User: The target is an ATP-binding cassette domain-containing protein from Ruminobacter.

Target sequence: MNFNLLPGKVTLVTGCSGSGKSTLLSILCGLLRPDSGKVFYGGDSIYDLDGHGLALLRNAKFGIVPQKCLLMSSLTVRENVMLPALYAGKNEKKVADKCGDLLSCLDIGSLSGRYPGELSGGEMRRVCIARAMINEPEYIFADEPTNDLDENGKKRVLSLLRESAWLGAGVLIVSHDPYAVSYADIKYGMNGGRLL

Starting nanobody, numbered sequentially: QVQLQESGGGLVQPGGSLRLSCAASGRLSSFYPMSWFRQAPGKEREFVAVANSWGDSTFYADSVQGRFTVSRDDAKNTVYLQMNSLKPEDTAVYYCAIARSLSSARNPDYWGQGTQVTVSA

Computed backbone of the complex, before any changes:
């Protein structure tokens, strides 16, 4: 299949559990090598990079919100969110300011000093989203970003993803949640590993 | 409070070039994306270009892609818009803008006063 993630647009892929949505997302963001075909970023095939180069690309250019949020349990919320930017060598004072802004936008500013073990599933999800966004990535890949959130949390997260597209990001959301439909510019269904 | 001051507008012939500048005062400008919008007579204000907070990515409206270049100088708290190959359709008041958070990107918090660009034969 041919799939093109457009800068400045929110693309939604919907479908039932087991339809291949998460697999598609993992392939496109460089986490799962496809059986066949290629994925291009800036004209280059990303899977032709070694593991090192691919990891650097993902950290610098992609924001990834996996279906299962994994945070470093020994680090606070703030420290988890700042890591990708500090790894990229960004100015620590600016990273701290940006982190505070993102946590505030996600209504979790008060959790900055907490550890992952102290968080609800929905709070963990919002921290993962903040971490994915800290570098202002060119592409954002969000796998079921509204899981474990109430209606207000869903609207907050989806609004933030849509606003990232306004600033030029190409945003991919894979979700079964009907709330996501009104935030998408481009919509696909998926069944049996095929886009419809 | 952030203040934005645009300069560099003027009258130019089709095919010409102008460079707009927007100086930001205040601590927050280096922290947020900085963008350009424009408003032609009788039309709604429209997005033109943005430079991200980190200075490592830019994004453009389709109508200006390839002709306009946005850049920023964080040491001077200044964003620039280099406008080449200008067309009469580019005639507008150009505004510099800053959004304090991503949730405000479509509705930036701070706006400059604007600078007029006129492209006429």
């Amino acid at each position: 299949m041919n799939f093109n993630l457009l800068p400045g647009k929110v693309t939604l892929v919907t479908g039932c559990s087991g339809s291949g949505k998460s697999t598609l997302l993992s392939i496109l963001c460089g986490l799962l090598r496809p059986d066949s075909g290629k994925v291009f970023y800036g004209g280059d095939s990303i899977y032709d990079l070694d593991g090192h180069g691919l990891a650097l690309l993902r950290n610098a250019k992609f924001g990834i919100v996996p279906q299962k949020c994994l945070l470093m349990s020994s680090l606070t919320v703030r420290e988890n969110v700042m890591l990708p930017a500090l790894y990229a060598g960004k100015n620590e004072k600016k990273v701290a300011d940006k982190c505070g802004d993102l946590l505030s936008c996600l209504d979790i500013g008060s959790l900055s000093g907490r550890y992952p073990g102290e968080l609800s599933g929905g709070e963990m999800r919002r921290v993962c989203i903040a971490r994915a966004m800290i570098n202002e990535p060119e592409y954002i890949f969000a796998d079921e970003p509204t899981n474990d959130l109430d209606e207000n949390g869903k609207k907050r997260v989806l609004s933030l993803l849509r606003e990232s597209a306004w600033l030029g990001a190409g945003v991919l959301i894979v979700s079964h949640d009907p709330y996501a439909v009104s935030y998408a510019d481009i919509k696909y269904g998926m069944n049996g590993g095929r886009l419809l | 409070q952030v203040q934005l001051q645009e300069s560099g507008g003027g009258l130019v012939q089709p095919g010409g070039s102008l460079r707009l500048s927007c100086a930001a005062s205040g601590r927050l400008s280096s922290f947020y994306p900085m963008s350009w919008f424009r408003q032609a007579p009788g039309k709604e204000r429209e997005f033109v270009a943005v430079a991200n907070s980190w200075g490592d990515s830019t994004f453009y409206a389709d109508s200006v892609q390839g002709r306009f270049t946005v850049s920023r100088d964080d040491a001077k708290n200044t964003v620039y818009l280099q406008m080449n190959s200008l067309k009469p359709e580019d005639t507008a008041v150009y505004y510099c803008a800053i959004a304090r958070s991503l949730s405000s990107a479509r509705n930036p918090d701070y706006w400059g006063q604007g600078t007029q660009v006129t492209v006429s034969a």

Reply: Every structure and outcome discussed here is a computational prediction, so nothing said about binding has been measured.

User: The first mutant combines p.Trp54Asn in CDR2 with p.Leu102Asn and p.Ala105Arg in CDR3. What do the original residues touch?

Reply: Trp54 lies against the target's Lys90, Lys94, Val95, Lys98, Asn135 and Glu136, and hydrogen-bonds to the Ile134 backbone. The binder's Leu102 meets target Met133 and Leu160, and Ala105 meets target Glu163, Trp166 and Leu167. The mutant ranks far lower than the start, with no reliable pose. Replacing three nonpolar side chains with polar ones probably costs too much packing.

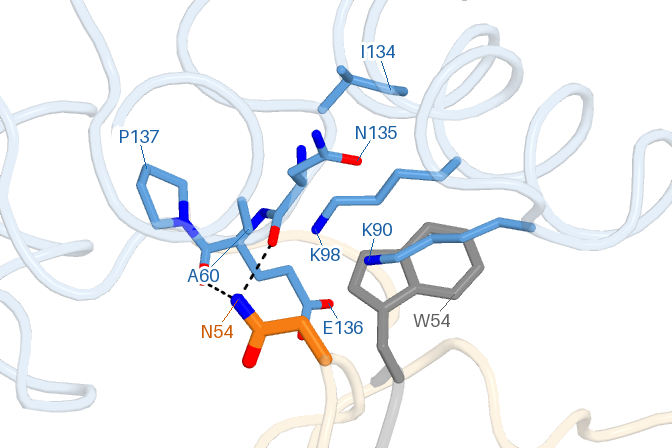
The p.Trp54Asn change near target Lys90, Lys98 and Glu136, with the old side chain gray, the new one orange and the target blue. Each close-up shows one of several predicted models, with close polar atoms joined by dashes; a bond that most other predictions lack is treated as absent in the text.

User: What about p.Trp54Tyr alone, at that same lysine-lined site?

Reply: It is superior by the score and becomes the running best. Tyrosine keeps the packing and the bond to target Ile134, while the binder's Asn52 and Ser101 gain hydrogen bonds to target Glu136 and Asp101, respectively. The smaller ring may let the neighboring loops settle better.

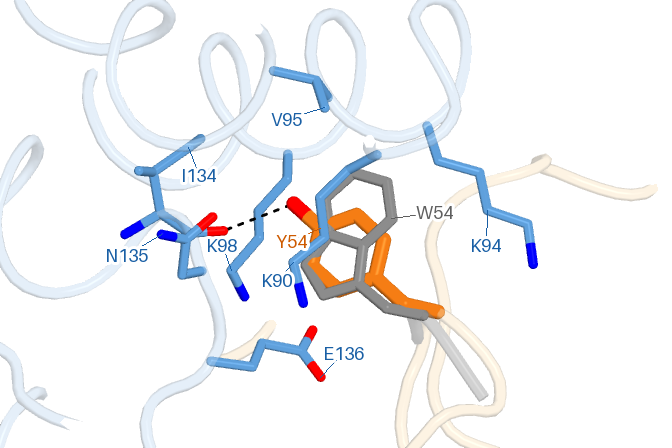
The p.Trp54Tyr change among target Lys90, Lys94, Lys98 and Ile134.

User: Next come p.Tyr54Asp, among those lysines, and p.Ala105Leu, where alanine now touches only target Leu167.

Reply: This ranks far below the running best and yields no trustworthy pose. Aspartate complements lysine in charge but cannot cover its hydrocarbon stem as a ring does. That may be the problem, though leucine could also contribute.

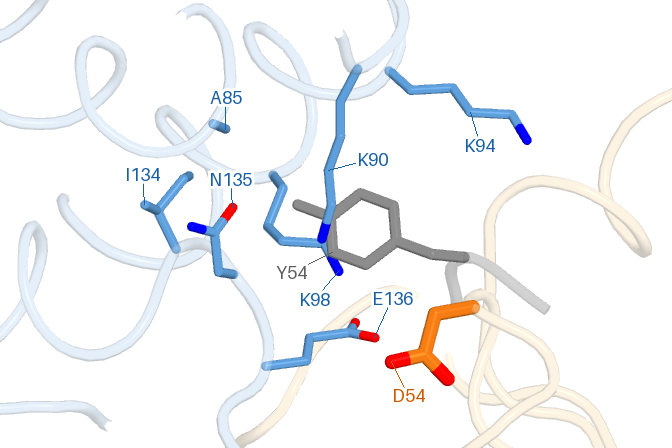
The p.Tyr54Asp change near target Lys90, Lys94 and Lys98.

User: Asp56 in CDR2 forms a salt bridge with target Lys90. How does p.Asp56Trp fare?

Reply: By the score, it is far inferior. Tryptophan rests on target Lys90, Lys94, Val95 and Glu136, but the salt bridge goes, and the binder's Tyr54 loses contact with Lys90. The added bulk seems to disturb the loop without replacing the value of the charge pair.

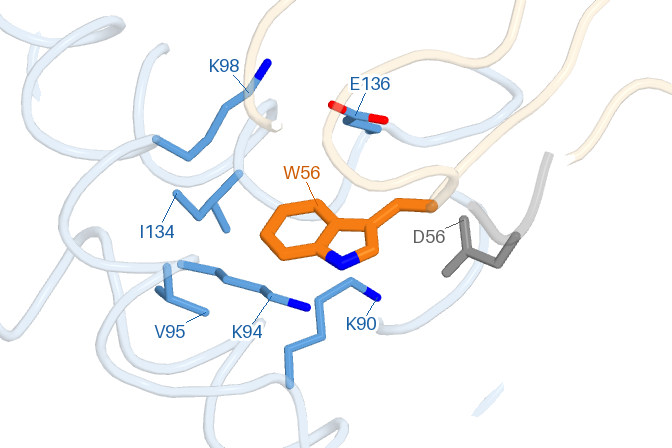
The p.Asp56Trp change near target Lys90, Lys94 and Glu136.

User: Consider p.Asn52Lys with p.Arg106Asp. Asn52 bonds to target Glu136, while Arg106 in CDR3 lies against target Glu163 and Trp166, close to the like-charged Arg162.

Reply: The pair ranks far lower, and no dependable pose emerges. Aspartate would relieve repulsion from target Arg162 but face the acidic Glu163, and lysine may be too long for its site. Either could be responsible.

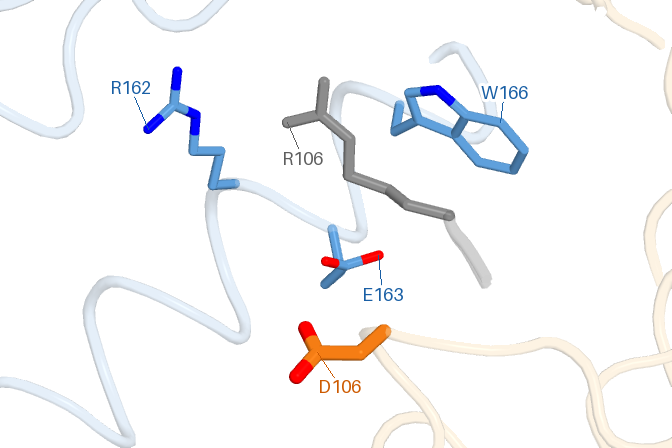
The p.Arg106Asp change laid onto the earlier pose, beside target Arg162, Glu163 and Trp166.

User: And p.Tyr54Phe with p.Ser101Asn? The old residues hydrogen-bond to target Ile134 and Asp101, respectively.

Reply: That mutant is inferior by the score. Phenylalanine keeps the packing but has no hydroxyl to bond with Ile134, and asparagine only grazes target Asp101 and Cys105. The binder's framework residues Phe37 and Phe47 also leave target Trp166. The lost hydrogen bonds plausibly matter, though their effects cannot be separated.

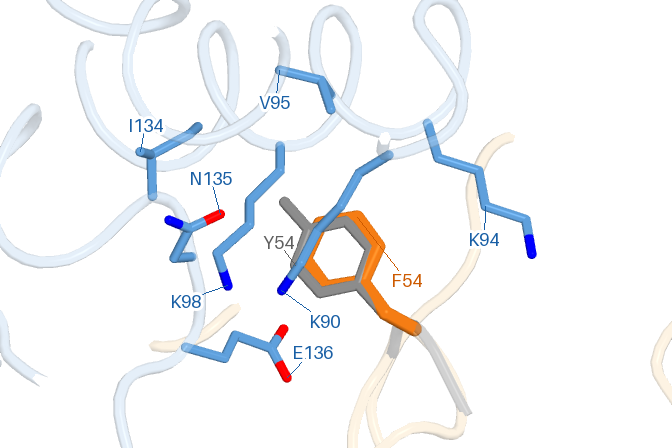
The p.Tyr54Phe change near target Ile134, Lys94 and Glu136.

User: Now take p.Ser30Tyr, p.Val50Trp and p.Leu102Phe. Ser30 in CDR1 touches target Lys94 and bonds to Asp97. Val50 touches target Leu167, as does the binder's Leu102, which also reaches Leu160.

Reply: Together they rank far lower, with no convincing pose. Three larger aromatic side chains at existing contacts may simply overcrowd the interface.

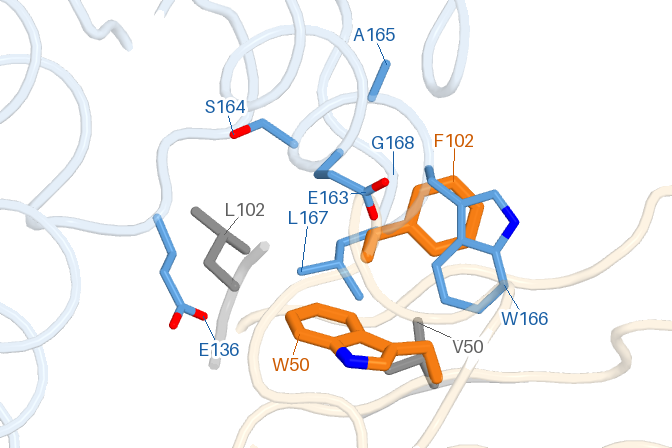
The p.Leu102Phe and p.Val50Trp changes laid onto the earlier pose, near target Glu163, Trp166 and Leu167.

User: Arg106 also bonds to target Glu163 through its backbone. What happens with p.Arg106Pro?

Reply: It ranks lower. Proline makes no lasting target contact, and the binder's Phe47 loses target Trp166. Proline lacks both a backbone NH and arginine's long side chain, which probably explains the decline.

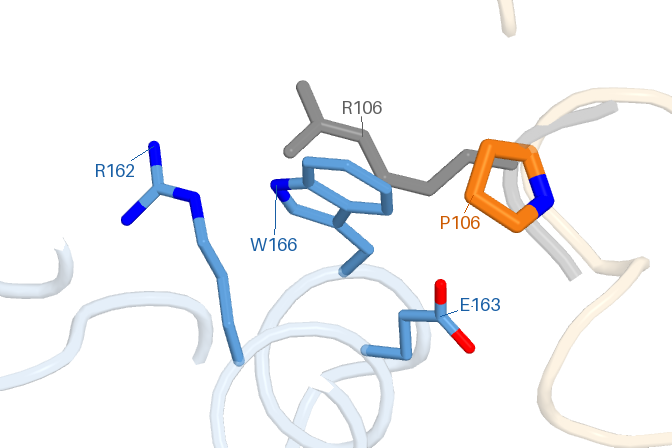
The p.Arg106Pro change beside target Arg162, Glu163 and Trp166.

User: What of p.Ser29Ile with p.Ser103Tyr? Ser29 only brushes target Asp97, and Ser103 brushes target Cys105 and Glu163.

Reply: The result is far inferior by the score. Isoleucine finds no stable partner. Tyrosine reaches the target's Leu102, Met133 and Leu160, but the binder's Phe37 and Phe47 come away from target Trp166, and Ser53 loses its backbone bond to target Glu136. The new packing may shift the whole binder unfavorably.

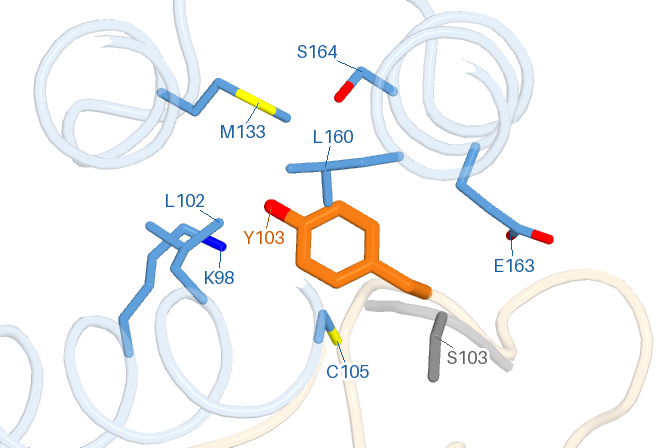
The p.Ser103Tyr change near the target's Leu102, Met133 and Leu160.

User: And p.Ser29Gly alone, at that light contact with target Asp97?

Reply: It ranks about level, so the running best stays. Glycine skims Asp97 just as serine does, and the binder's Ser30 gains some packing there. The side chain at position 29 appears to contribute little.

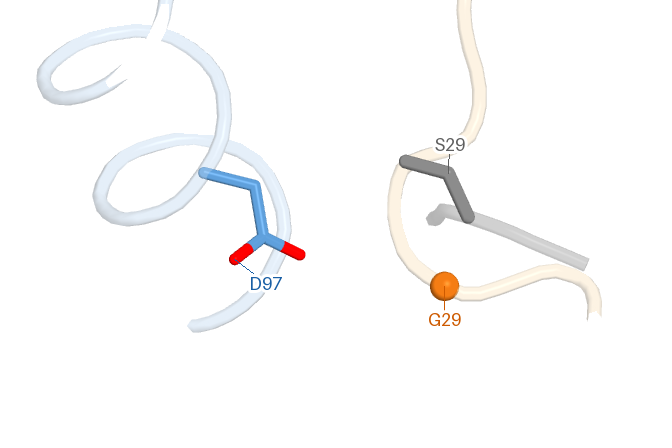
The p.Ser29Gly change beside target Asp97.

User: Next are p.Ser57Arg, p.Leu102Val and p.Ala105Tyr. Ser57 in CDR2 has no consistent contact. The binder's Leu102 touches target Leu160 and Leu167, with a backbone bond to Asp101, and Ala105 touches target Leu167.

Reply: This mutant ranks higher, and all three changes join the running best. Arginine bonds to the target's Glu136 backbone and lies against Glu138. Valine keeps the backbone bond and meets the target's Lys98, Leu102, Cys105 and Leu160. Tyrosine covers target Glu163, Trp166 and Leu167, with backbone bonds to the first two. A smaller residue at 102 may make room for the ring, but no single change can be credited.

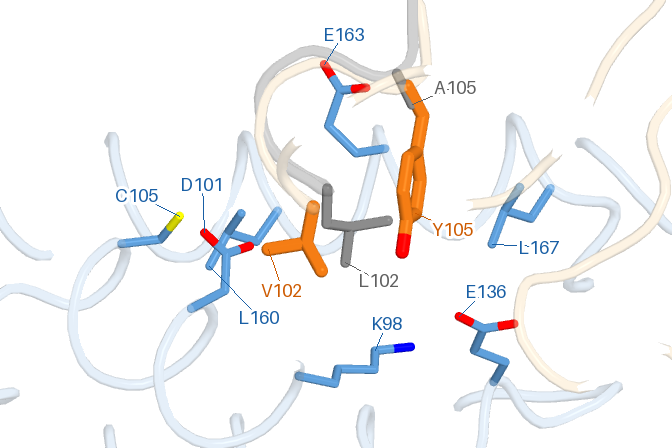
The p.Leu102Val and p.Ala105Tyr changes near target Asp101, Leu160, Glu163 and Leu167.

User: From there, what do p.Ser30Asn, p.Ser104Asn and p.Tyr105Glu do? Ser30 now bonds to target Lys93 and Asp97, Ser104 grazes target Glu163, and Tyr105 sits as you describe.

Reply: They make the design inferior by the score. Asn30 loses those bonds, while Asn104 still only grazes Glu163. Glu105 gives up target Trp166 and puts a negative charge beside Glu163. Repulsion and lost contacts are both likely contributors.

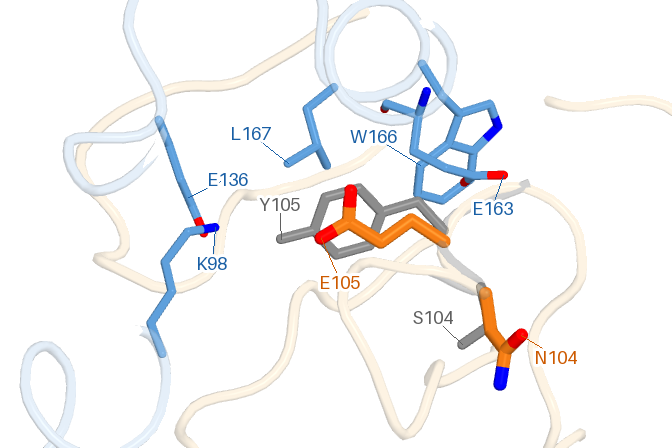
The p.Tyr105Glu and p.Ser104Asn changes near target Glu163, Trp166 and Leu167.

User: How about p.Asp56Glu with p.Phe59Val? Asp56 pairs with target Lys90, and Phe59 in CDR2 spans target Pro7, Gly8, Leu167 and Gly168.

Reply: The ranking is far lower. Glutamate preserves the salt bridge, but valine reaches only Leu167, and the binder's Ser101 and Tyr105 each lose a hydrogen bond. Removing the ring is the likelier cause, since glycine-rich loops offer a shallow surface that suits a flat side chain.

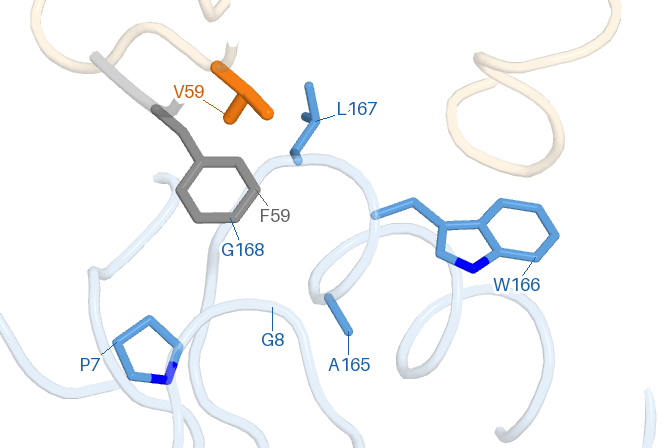
The p.Phe59Val change near target Pro7, Gly8, Leu167 and Gly168.

User: Suppose p.Phe59Met at that patch comes with p.Ser101Tyr, replacing the serine bonded to target Asp101.

Reply: This too is far inferior by the score. Methionine touches only target Gly168, and tyrosine leans on target Asp101 and Cys105 without the hydrogen bond. That fits a need for a ring at 59, although neither replacement there is tested alone.

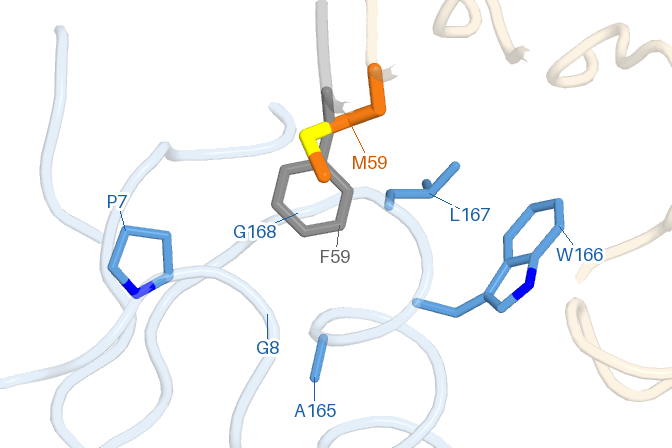
The p.Phe59Met change near target Pro7, Gly8, Leu167 and Gly168.

User: Ser103 lightly touches target Cys105, Leu160 and Glu163. What does p.Ser103Asn do?

Reply: The score is essentially unchanged, and the running best keeps serine. Asparagine rests against target Cys105, apparently a small enough addition to be tolerated without helping.

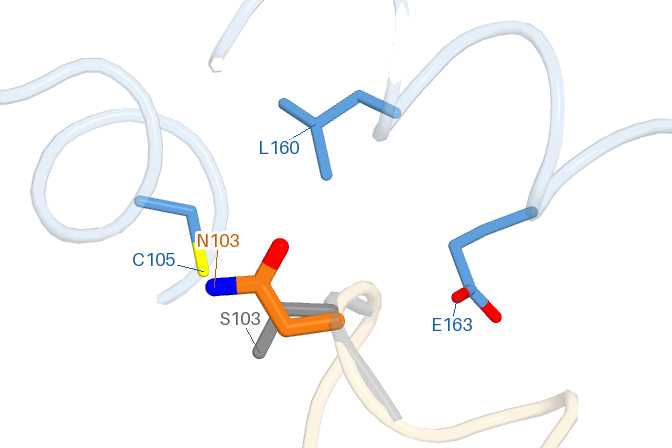
The p.Ser103Asn change near target Cys105, Leu160 and Glu163.

User: In CDR1, take p.Leu28Gln with p.Ser30Thr. Leu28 has no regular target contact, while Ser30 touches target Lys94 and bonds to Lys93 and Asp97.

Reply: The pair is superior by the score and is carried forward. Glutamine just reaches target Asp97, and threonine trades serine's bonds for a backbone bond to target Lys94. The binder's Tyr32 now bonds to Asp97, and Phe31 gains target Lys93 while leaving Lys98. The loop may sit better, but these exchanges do not clearly explain the gain.

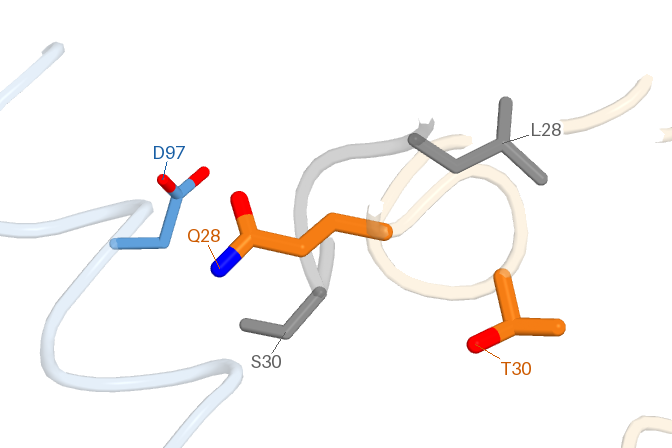
The p.Ser30Thr and p.Leu28Gln changes near target Asp97, with the old binder laid onto the new pose.

User: What about p.Tyr54Met, p.Arg57Tyr and p.Val102Asp? Tyr54 still bonds to target Ile134 among the lysines, Arg57 meets target Glu136 and Glu138, and Val102 packs against the target's Leu102 and Leu160.

Reply: This mutant ranks far lower and has no credible pose. It removes the ring at 54, drops a positive charge beside glutamates and puts an acid against leucines, any of which could be costly.

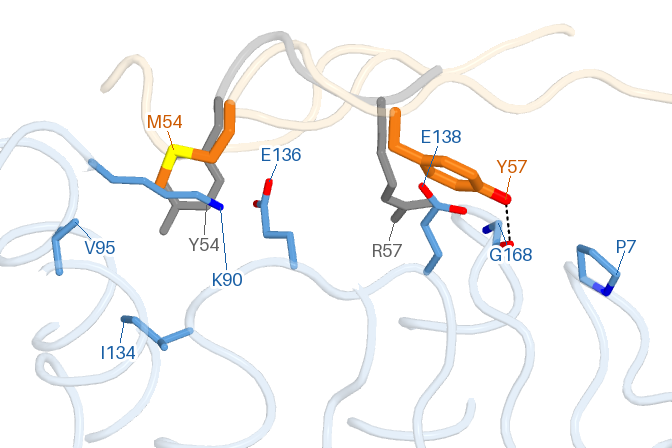
The p.Tyr54Met and p.Arg57Tyr changes near target Lys90, Ile134, Glu136 and Glu138.

User: Which design is best overall, and what does this target want?

Reply: The best carries p.Leu28Gln, p.Ser30Thr, p.Trp54Tyr, p.Ser57Arg, p.Leu102Val and p.Ala105Tyr. It ranks far higher than the start, with a confidently predicted interface.

Its sequence is: QVQLQESGGGLVQPGGSLRLSCAASGRQSTFYPMSWFRQAPGKEREFVAVANSYGDRTFYADSVQGRFTVSRDDAKNTVYLQMNSLKPEDTAVYYCAIARSVSSYRNPDYWGQGTQVTVSA

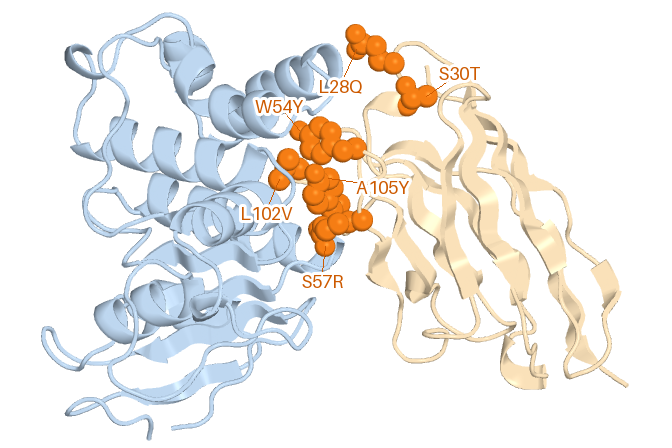
The final complex, with the target pale blue, the binder pale orange and side chains that differ from the start as orange spheres.

The predictions favor an aromatic hydrogen-bond donor at binder position 54, preferably tyrosine, against the target's lysines and Ile134 backbone. They favor aspartate at 56 for target Lys90, and phenylalanine at 59 over target Pro7, Gly8, Leu167 and Gly168.

In CDR3, they favor serine at 101 for target Asp101, a compact hydrophobic residue at 102 for the target's leucines, and Tyr105 and Arg106 along target Glu163 and Trp166, with framework Phe37 and Phe47 also meeting Trp166. The binder's Arg57 suits the acidic target loop, and Thr30 suits the helix around Lys94. Support for Gln28, Thr30, Arg57, Val102 and Tyr105 comes only from combined changes.

The predictions disfavor tryptophan at 56 and proline at 106. With less certainty, they also disfavor losing the rings at 54 and 59, placing acids at 102, 105 or 106, and adding bulk that displaces existing contacts.